Nanobody variants against a putative acyltransferase from Bacilli

The starting design is a nanobody that rests all three CDR loops and part of its framework against a putative acyltransferase from Bacilli. All structures and binding effects here are computed, not measured.

Target sequence: MEDYLERGQVFALFDQDGTAELIGVYVLLKTRPGTMELVNLAIREEFRRKGYGKRLIKDALTRSKQAGIRTLEVGTANSSLGPLELYLKCGFRMTHLDLDFFRRHYPEPIFENEVECRDMVRLKHDL

Starting design: EVQLVESGGGLVQPGRSLTLSCAASGFNYPFNLMGWYRQAPGKQRELVAAIIGQVLYYADSVKGRFTISRDNAKNSIYLQMNSLRPEDTALYYCALMLLRFKHQTINSKKYWGQGTQVTVSS

In silico complex, binder last:
Amino acid sequence: MEDYLERGQVFALFDQDGTAELIGVYVLLKTRPGTMELVNLAIREEFRRKGYGKRLIKDALTRSKQAGIRTLEVGTANSSLGPLELYLKCGFRMTHLDLDFFRRHYPEPIFENEVECRDMVRLKHDL
Amino acid sequence: EVQLVESGGGLVQPGRSLTLSCAASGFNYPFNLMGWYRQAPGKQRELVAAIIGQVLYYADSVKGRFTISRDNAKNSIYLQMNSLRPEDTALYYCALMLLRFKHQTINSKKYWGQGTQVTVSS
């Protein structure tokens, strides 16, 4: 398996209104012809709940379309209701569940808000 | 432990150039941001330029004059400063931010060098 950072492209958002600090990042990884996956989308803690997640997702959609990509895919845990809502509001559609994804890939159970992270919810956006 | 060692500062006349260097050591984490901040007397520390992966950031005040670059083999970053102006006078700090992901949140730890003085005066 190739190095994740060597195959992916990193993108970042910087705060223009003050100290010019890093706000958040995401990575686009080409998985097959015409298709990319949005991975490692994250916001620095001090910048959460200010709409930056939506900005990063929209930036990823625009960049993928400009690169000639037809489909942008994303996955989120069954326990991550906030991110799921955000992706749906940005026009992603749920496609399937990868059941027991986290149990297969992590040695210990993971919990988020008292809900086990167990399944990967897969979504896509046609461009 | 993480160490950041700056060099290359000095006194120069307006319009001249300087190259700052920062050698980083003491970490083994590939997802990080490195950059240059500066602090002029009586002002807050501000980000001048940063690099993360292929992404470059420059403050508006230095765009077109400064260039940041990174040598991953030497774990070093550089700031080429051209067409220097008196307002570029500041203590320049190398900075490292380790970007650790947790549930779509970045927990970051920031490290600073000791700074190198750049003075632009006729």

Numbering is sequential along each chain, not by an antibody scheme. CDR1 and CDR2 cover a hydrophobic patch that includes target L5, V10, F14 and L22. In CDR3, Q104 and I106 form backbone hydrogen bonds with target strand residue I43, while binder Y37 and K110 engage target E21.

The first design makes F31→L in CDR1, where phenylalanine lies against target L5, V10 and V25. According to the prediction, the binder is no better or worse at holding the target, so F31 stays. Leucine makes no lasting contact, suggesting that the ring's packing contributes little here.

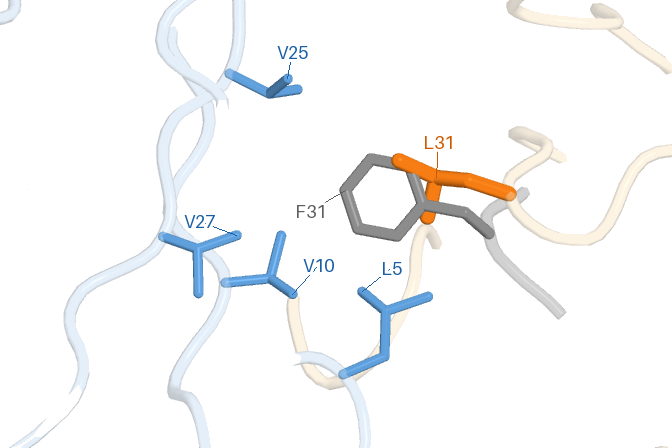
F31→L near target L5, V10, V25 and V27, with the old side chain gray, the new one orange and target residues blue. The close-ups each come from a single predicted structure, whose polar contacts are dashed; a bond that most other predictions lack is treated as absent in the text.

F101→I replaces a CDR3 ring that touches target V25, N40 and A42. The modelled interface becomes stronger, making this the best design so far. Isoleucine touches only target A42, and binder S108 loses a hydrogen bond, but CDR2 gains contacts, including a backbone hydrogen bond from Q54 to target V10. The smaller residue may let the binder settle more favorably.

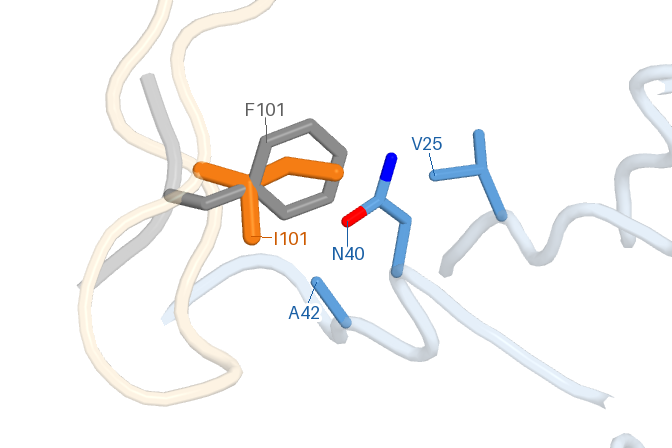
F101→I beside target V25, N40 and A42.

Y57→N changes a CDR2 tyrosine resting on target F14 and A20. Relative to the best design so far, it raises predicted affinity and is carried forward with I101. Asparagine still meets target F14 and adds a hydrogen bond to the A20 backbone, while binder Q54 loses its contacts. A compact polar group seems to suit this edge of the hydrophobic patch.

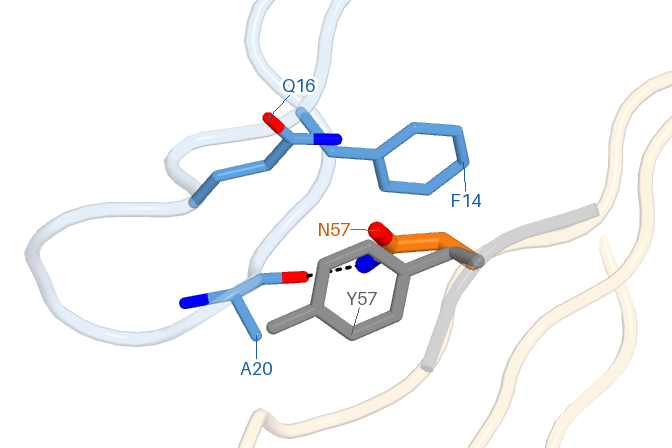
Y57→N beside target F14, Q16 and A20.

K110→E reverses a CDR3 charge that pairs with target E21 but lies near the positive R44. The binder is predicted to hold the target about as well as before, and K110 is retained. Glutamate forms a salt bridge with target R44 instead, probably trading one ion pair for another of similar value.

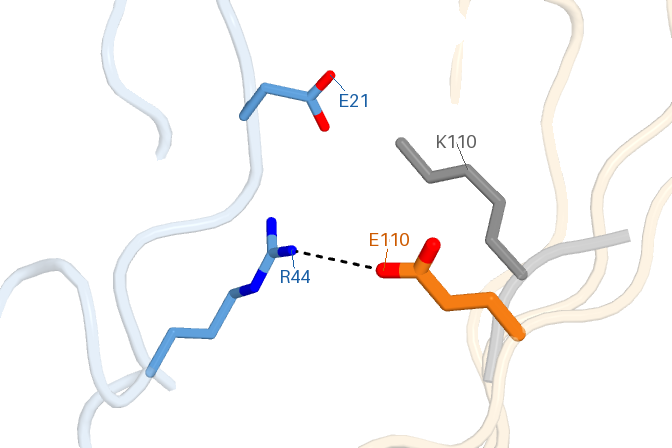
K110→E with target E21 and R44.

N57→H replaces the asparagine that touches target F14 and bonds to the A20 backbone. The computed interface is neither stronger nor weaker, so N57 remains. Histidine keeps the F14 contact without the hydrogen bond, suggesting that a modestly sized polar residue can do without that bond.

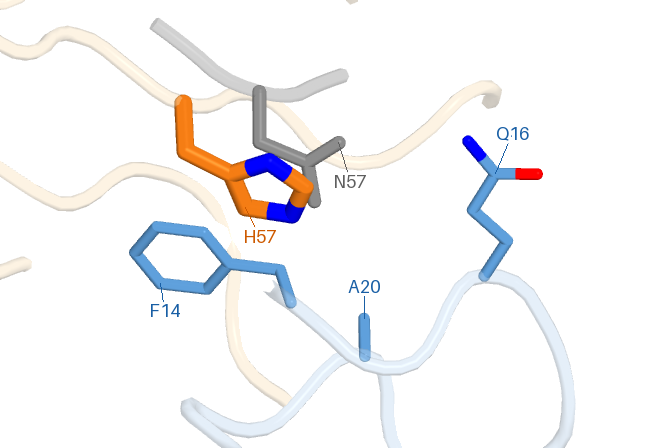
N57→H beside target F14, Q16 and A20.

F31→D and L33→K together alter CDR1, where F31 touches target M1, L5, V10 and V25, and L33 touches target F14 and L22. The pair sharply lowers predicted affinity and is dropped. The binder can no longer be placed reliably on the target. Burying charges against a hydrophobic surface is a likely cause, though neither substitution can be blamed alone.

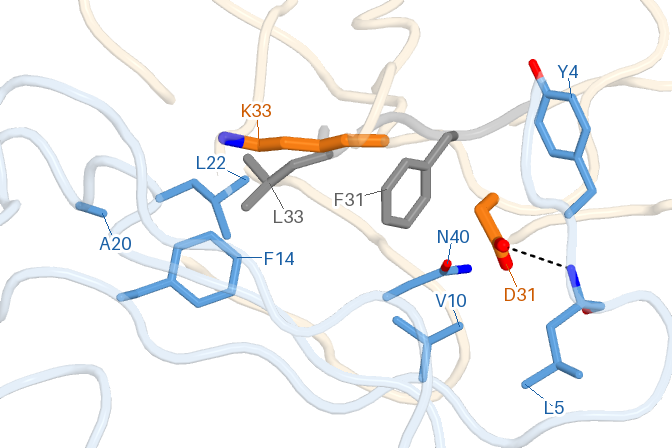
F31→D and L33→K with target residues including L5, V10, F14 and L22.

I106→L changes a CDR3 residue that sits against target G24, V25 and A42 through R44. The prediction shows no real change in hold, and I106 stays. Leucine preserves those contacts and the backbone bond to target I43, and also reaches L22. The site appears to accept either aliphatic shape.

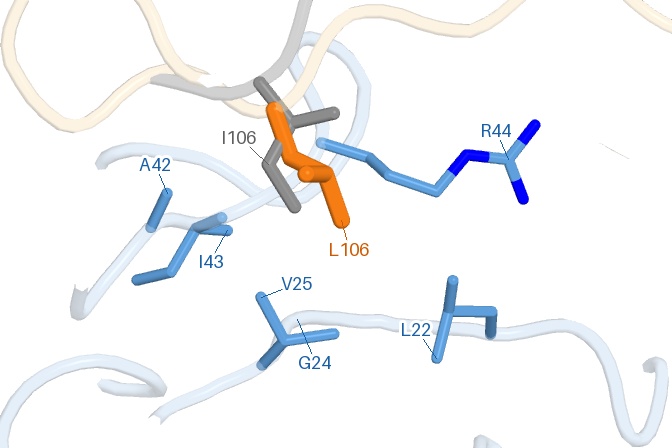
I106→L among target L22, G24, V25, A42, I43 and R44.

Y29→F in CDR1 and N107→S in CDR3 replace residues that only graze target M1 and E45, respectively. The modelled interface is about as strong as before, and neither is kept. The new side chains make no persistent target contact, consistent with peripheral roles.

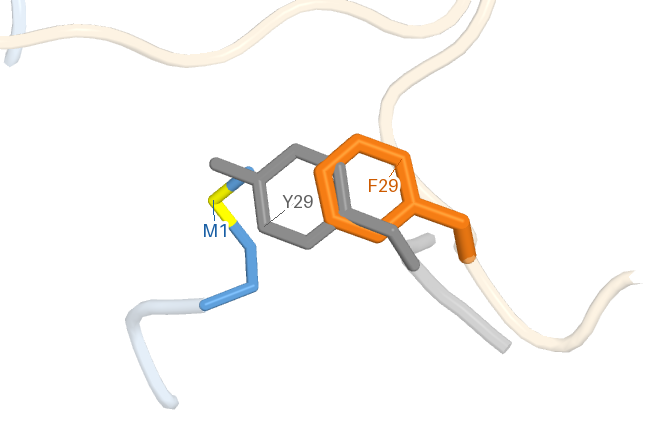
Y29→F near target M1.

The next design combines G53→E, at a CDR2 position without stable target contact, and H103→Y, at a CDR3 position that brushes target R48, F111 and E112. The pair raises predicted affinity, and both join the best design so far. Glutamate lies against target V10, tyrosine skims target I110 and F111, and binder S108 gains a hydrogen bond to target E46. These contacts may outweigh some packing lost elsewhere, but the credit cannot be divided between the substitutions.

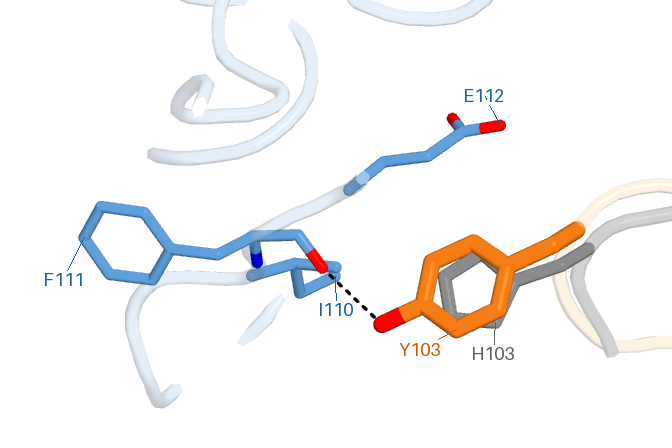
H103→Y near target I110, F111 and E112.

I52→Y and N57→Y place two rings in CDR2, where I52 touches target L22 and N57 meets target F14 and the A20 backbone. The binder is predicted to be far worse at holding the target, so both are discarded. Y52 reaches target V10 and V25, and Y57 touches target F14 and A20 without the hydrogen bond. The binder shifts and its F31 loses those same valines, suggesting crowding by one or both rings.

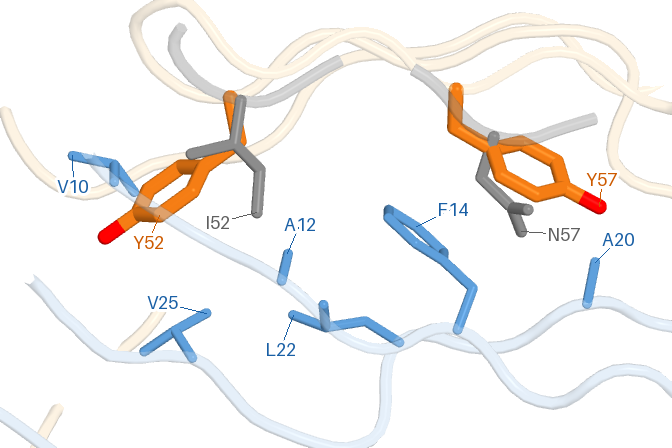
I52→Y and N57→Y with target V10, A12, F14, A20, L22 and V25.

Y103→I replaces the CDR3 tyrosine in light contact with target I110 and F111. The computed interface strength is essentially unchanged, and Y103 remains. Isoleucine rests against target E112 instead, so an aromatic ring seems unnecessary here.

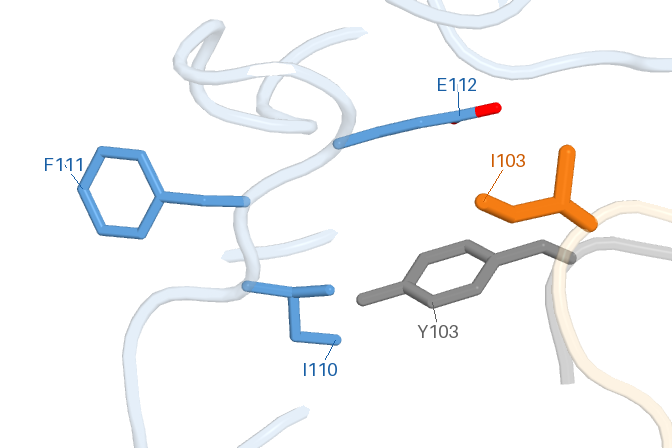
Y103→I near target I110, F111 and E112.

F31→L is now made in the best design so far, where the ring contacts target Y4, L5, V10 and V25. Predicted affinity stays near baseline, and F31 is retained. Leucine still touches target L5 and V10, which apparently provides enough hydrophobic cover.

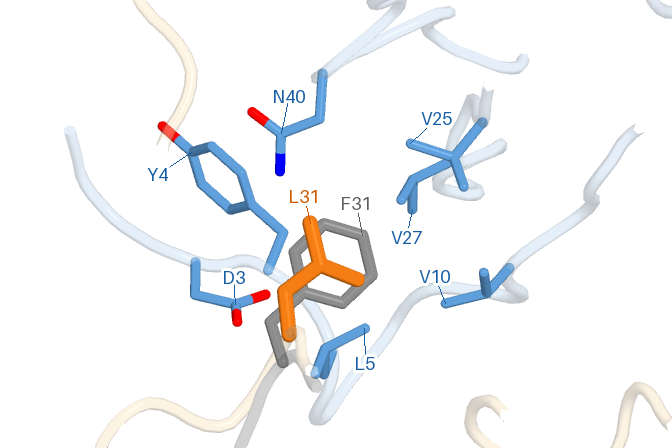
F31→L with target residues including Y4, L5, V10 and V25.

Y103→G and Q104→G remove adjacent CDR3 side chains. Y103 grazes target I110 and F111, while Q104 touches target P83 and bonds to I43 through its backbone. The predicted hold is about the same, and the glycines are not adopted. G103 brushes target E112, and G104 loses the P83 contact but keeps the hydrogen bond. This stretch probably depends more on its backbone than on its side chains.

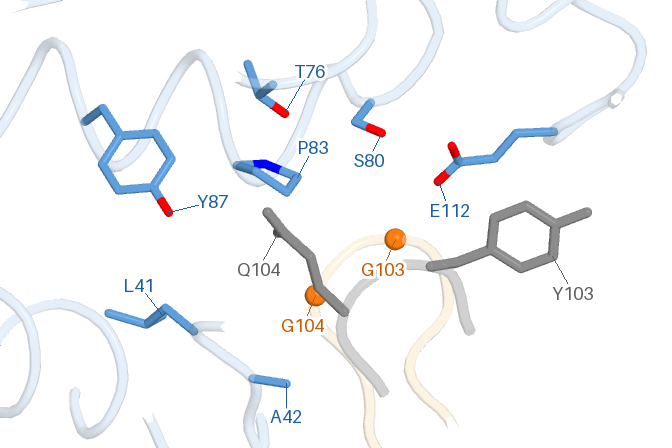
Y103→G and Q104→G with target residues including A42, P83 and E112.

P30→D changes a CDR1 proline lying against target helix residues E2 and L5. The modelled interface becomes weaker, so P30 stays. Aspartate finds no stable contact. Lost nonpolar packing, repulsion from target E2 or a looser loop could each contribute.

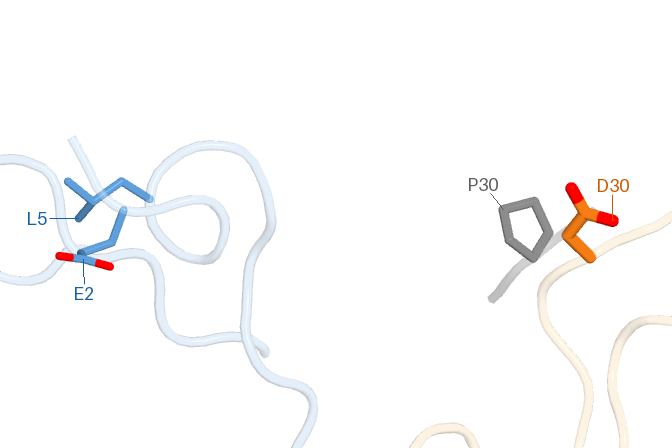
P30→D beside target E2 and L5.

N57→L exchanges the amide beside target F14 and the A20 backbone for a nonpolar group of similar size. It greatly lowers predicted affinity and is not kept. Leucine touches target F14 but cannot form the side-chain hydrogen bond, and binder Y37 loses its bond and packing with target E21. Since histidine is tolerated without the A20 bond, the likelier problem is a wholly nonpolar group beside the target's polar backbone.

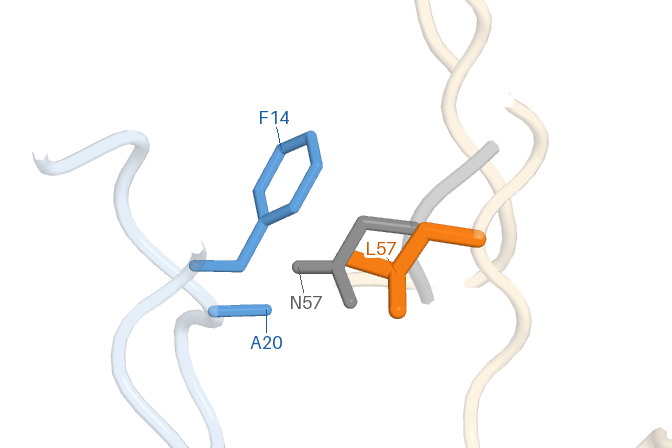
N57→L beside target F14 and A20.

The best design overall carries G53→E, Y57→N, F101→I and H103→Y. It is predicted to bind far better than the starting design, and its interface is modelled with confidence.

Final design: EVQLVESGGGLVQPGRSLTLSCAASGFNYPFNLMGWYRQAPGKQRELVAAIIEQVLNYADSVKGRFTISRDNAKNSIYLQMNSLRPEDTALYYCALMLLRIKYQTINSKKYWGQGTQVTVSS

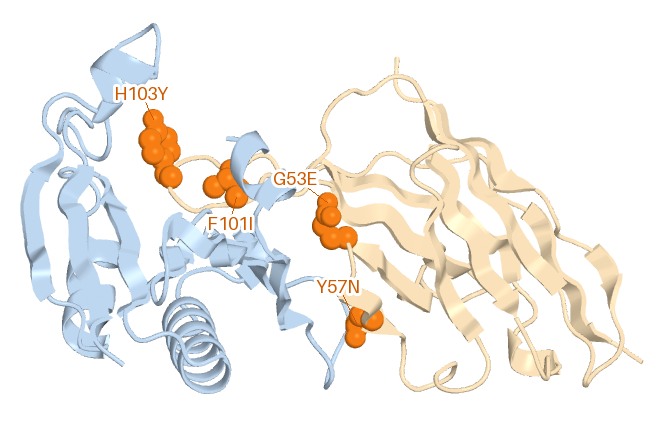
The final complex, with the target pale blue, the binder pale orange and side chains that differ from the start as orange spheres.

For this target, the predictions favor nonpolar cover of the hydrophobic patch by binder P30, L33, I52 and either phenylalanine or leucine at 31. Binder position 57 suits a compact polar residue, asparagine or histidine, and framework Y37 supplies a hydrogen bond to target E21. In CDR3, they favor isoleucine over phenylalanine at 101, isoleucine or leucine at 106, and backbone pairing of 104 and 106 with target I43. Binder E53 and Y103 are favored as a pair, although 103 tolerates very different residues, and 110 accepts either charge. The predictions argue against aspartate at binder position 30, charges at 31 and 33 together, tyrosines at 52 and 57 together, and leucine at 57.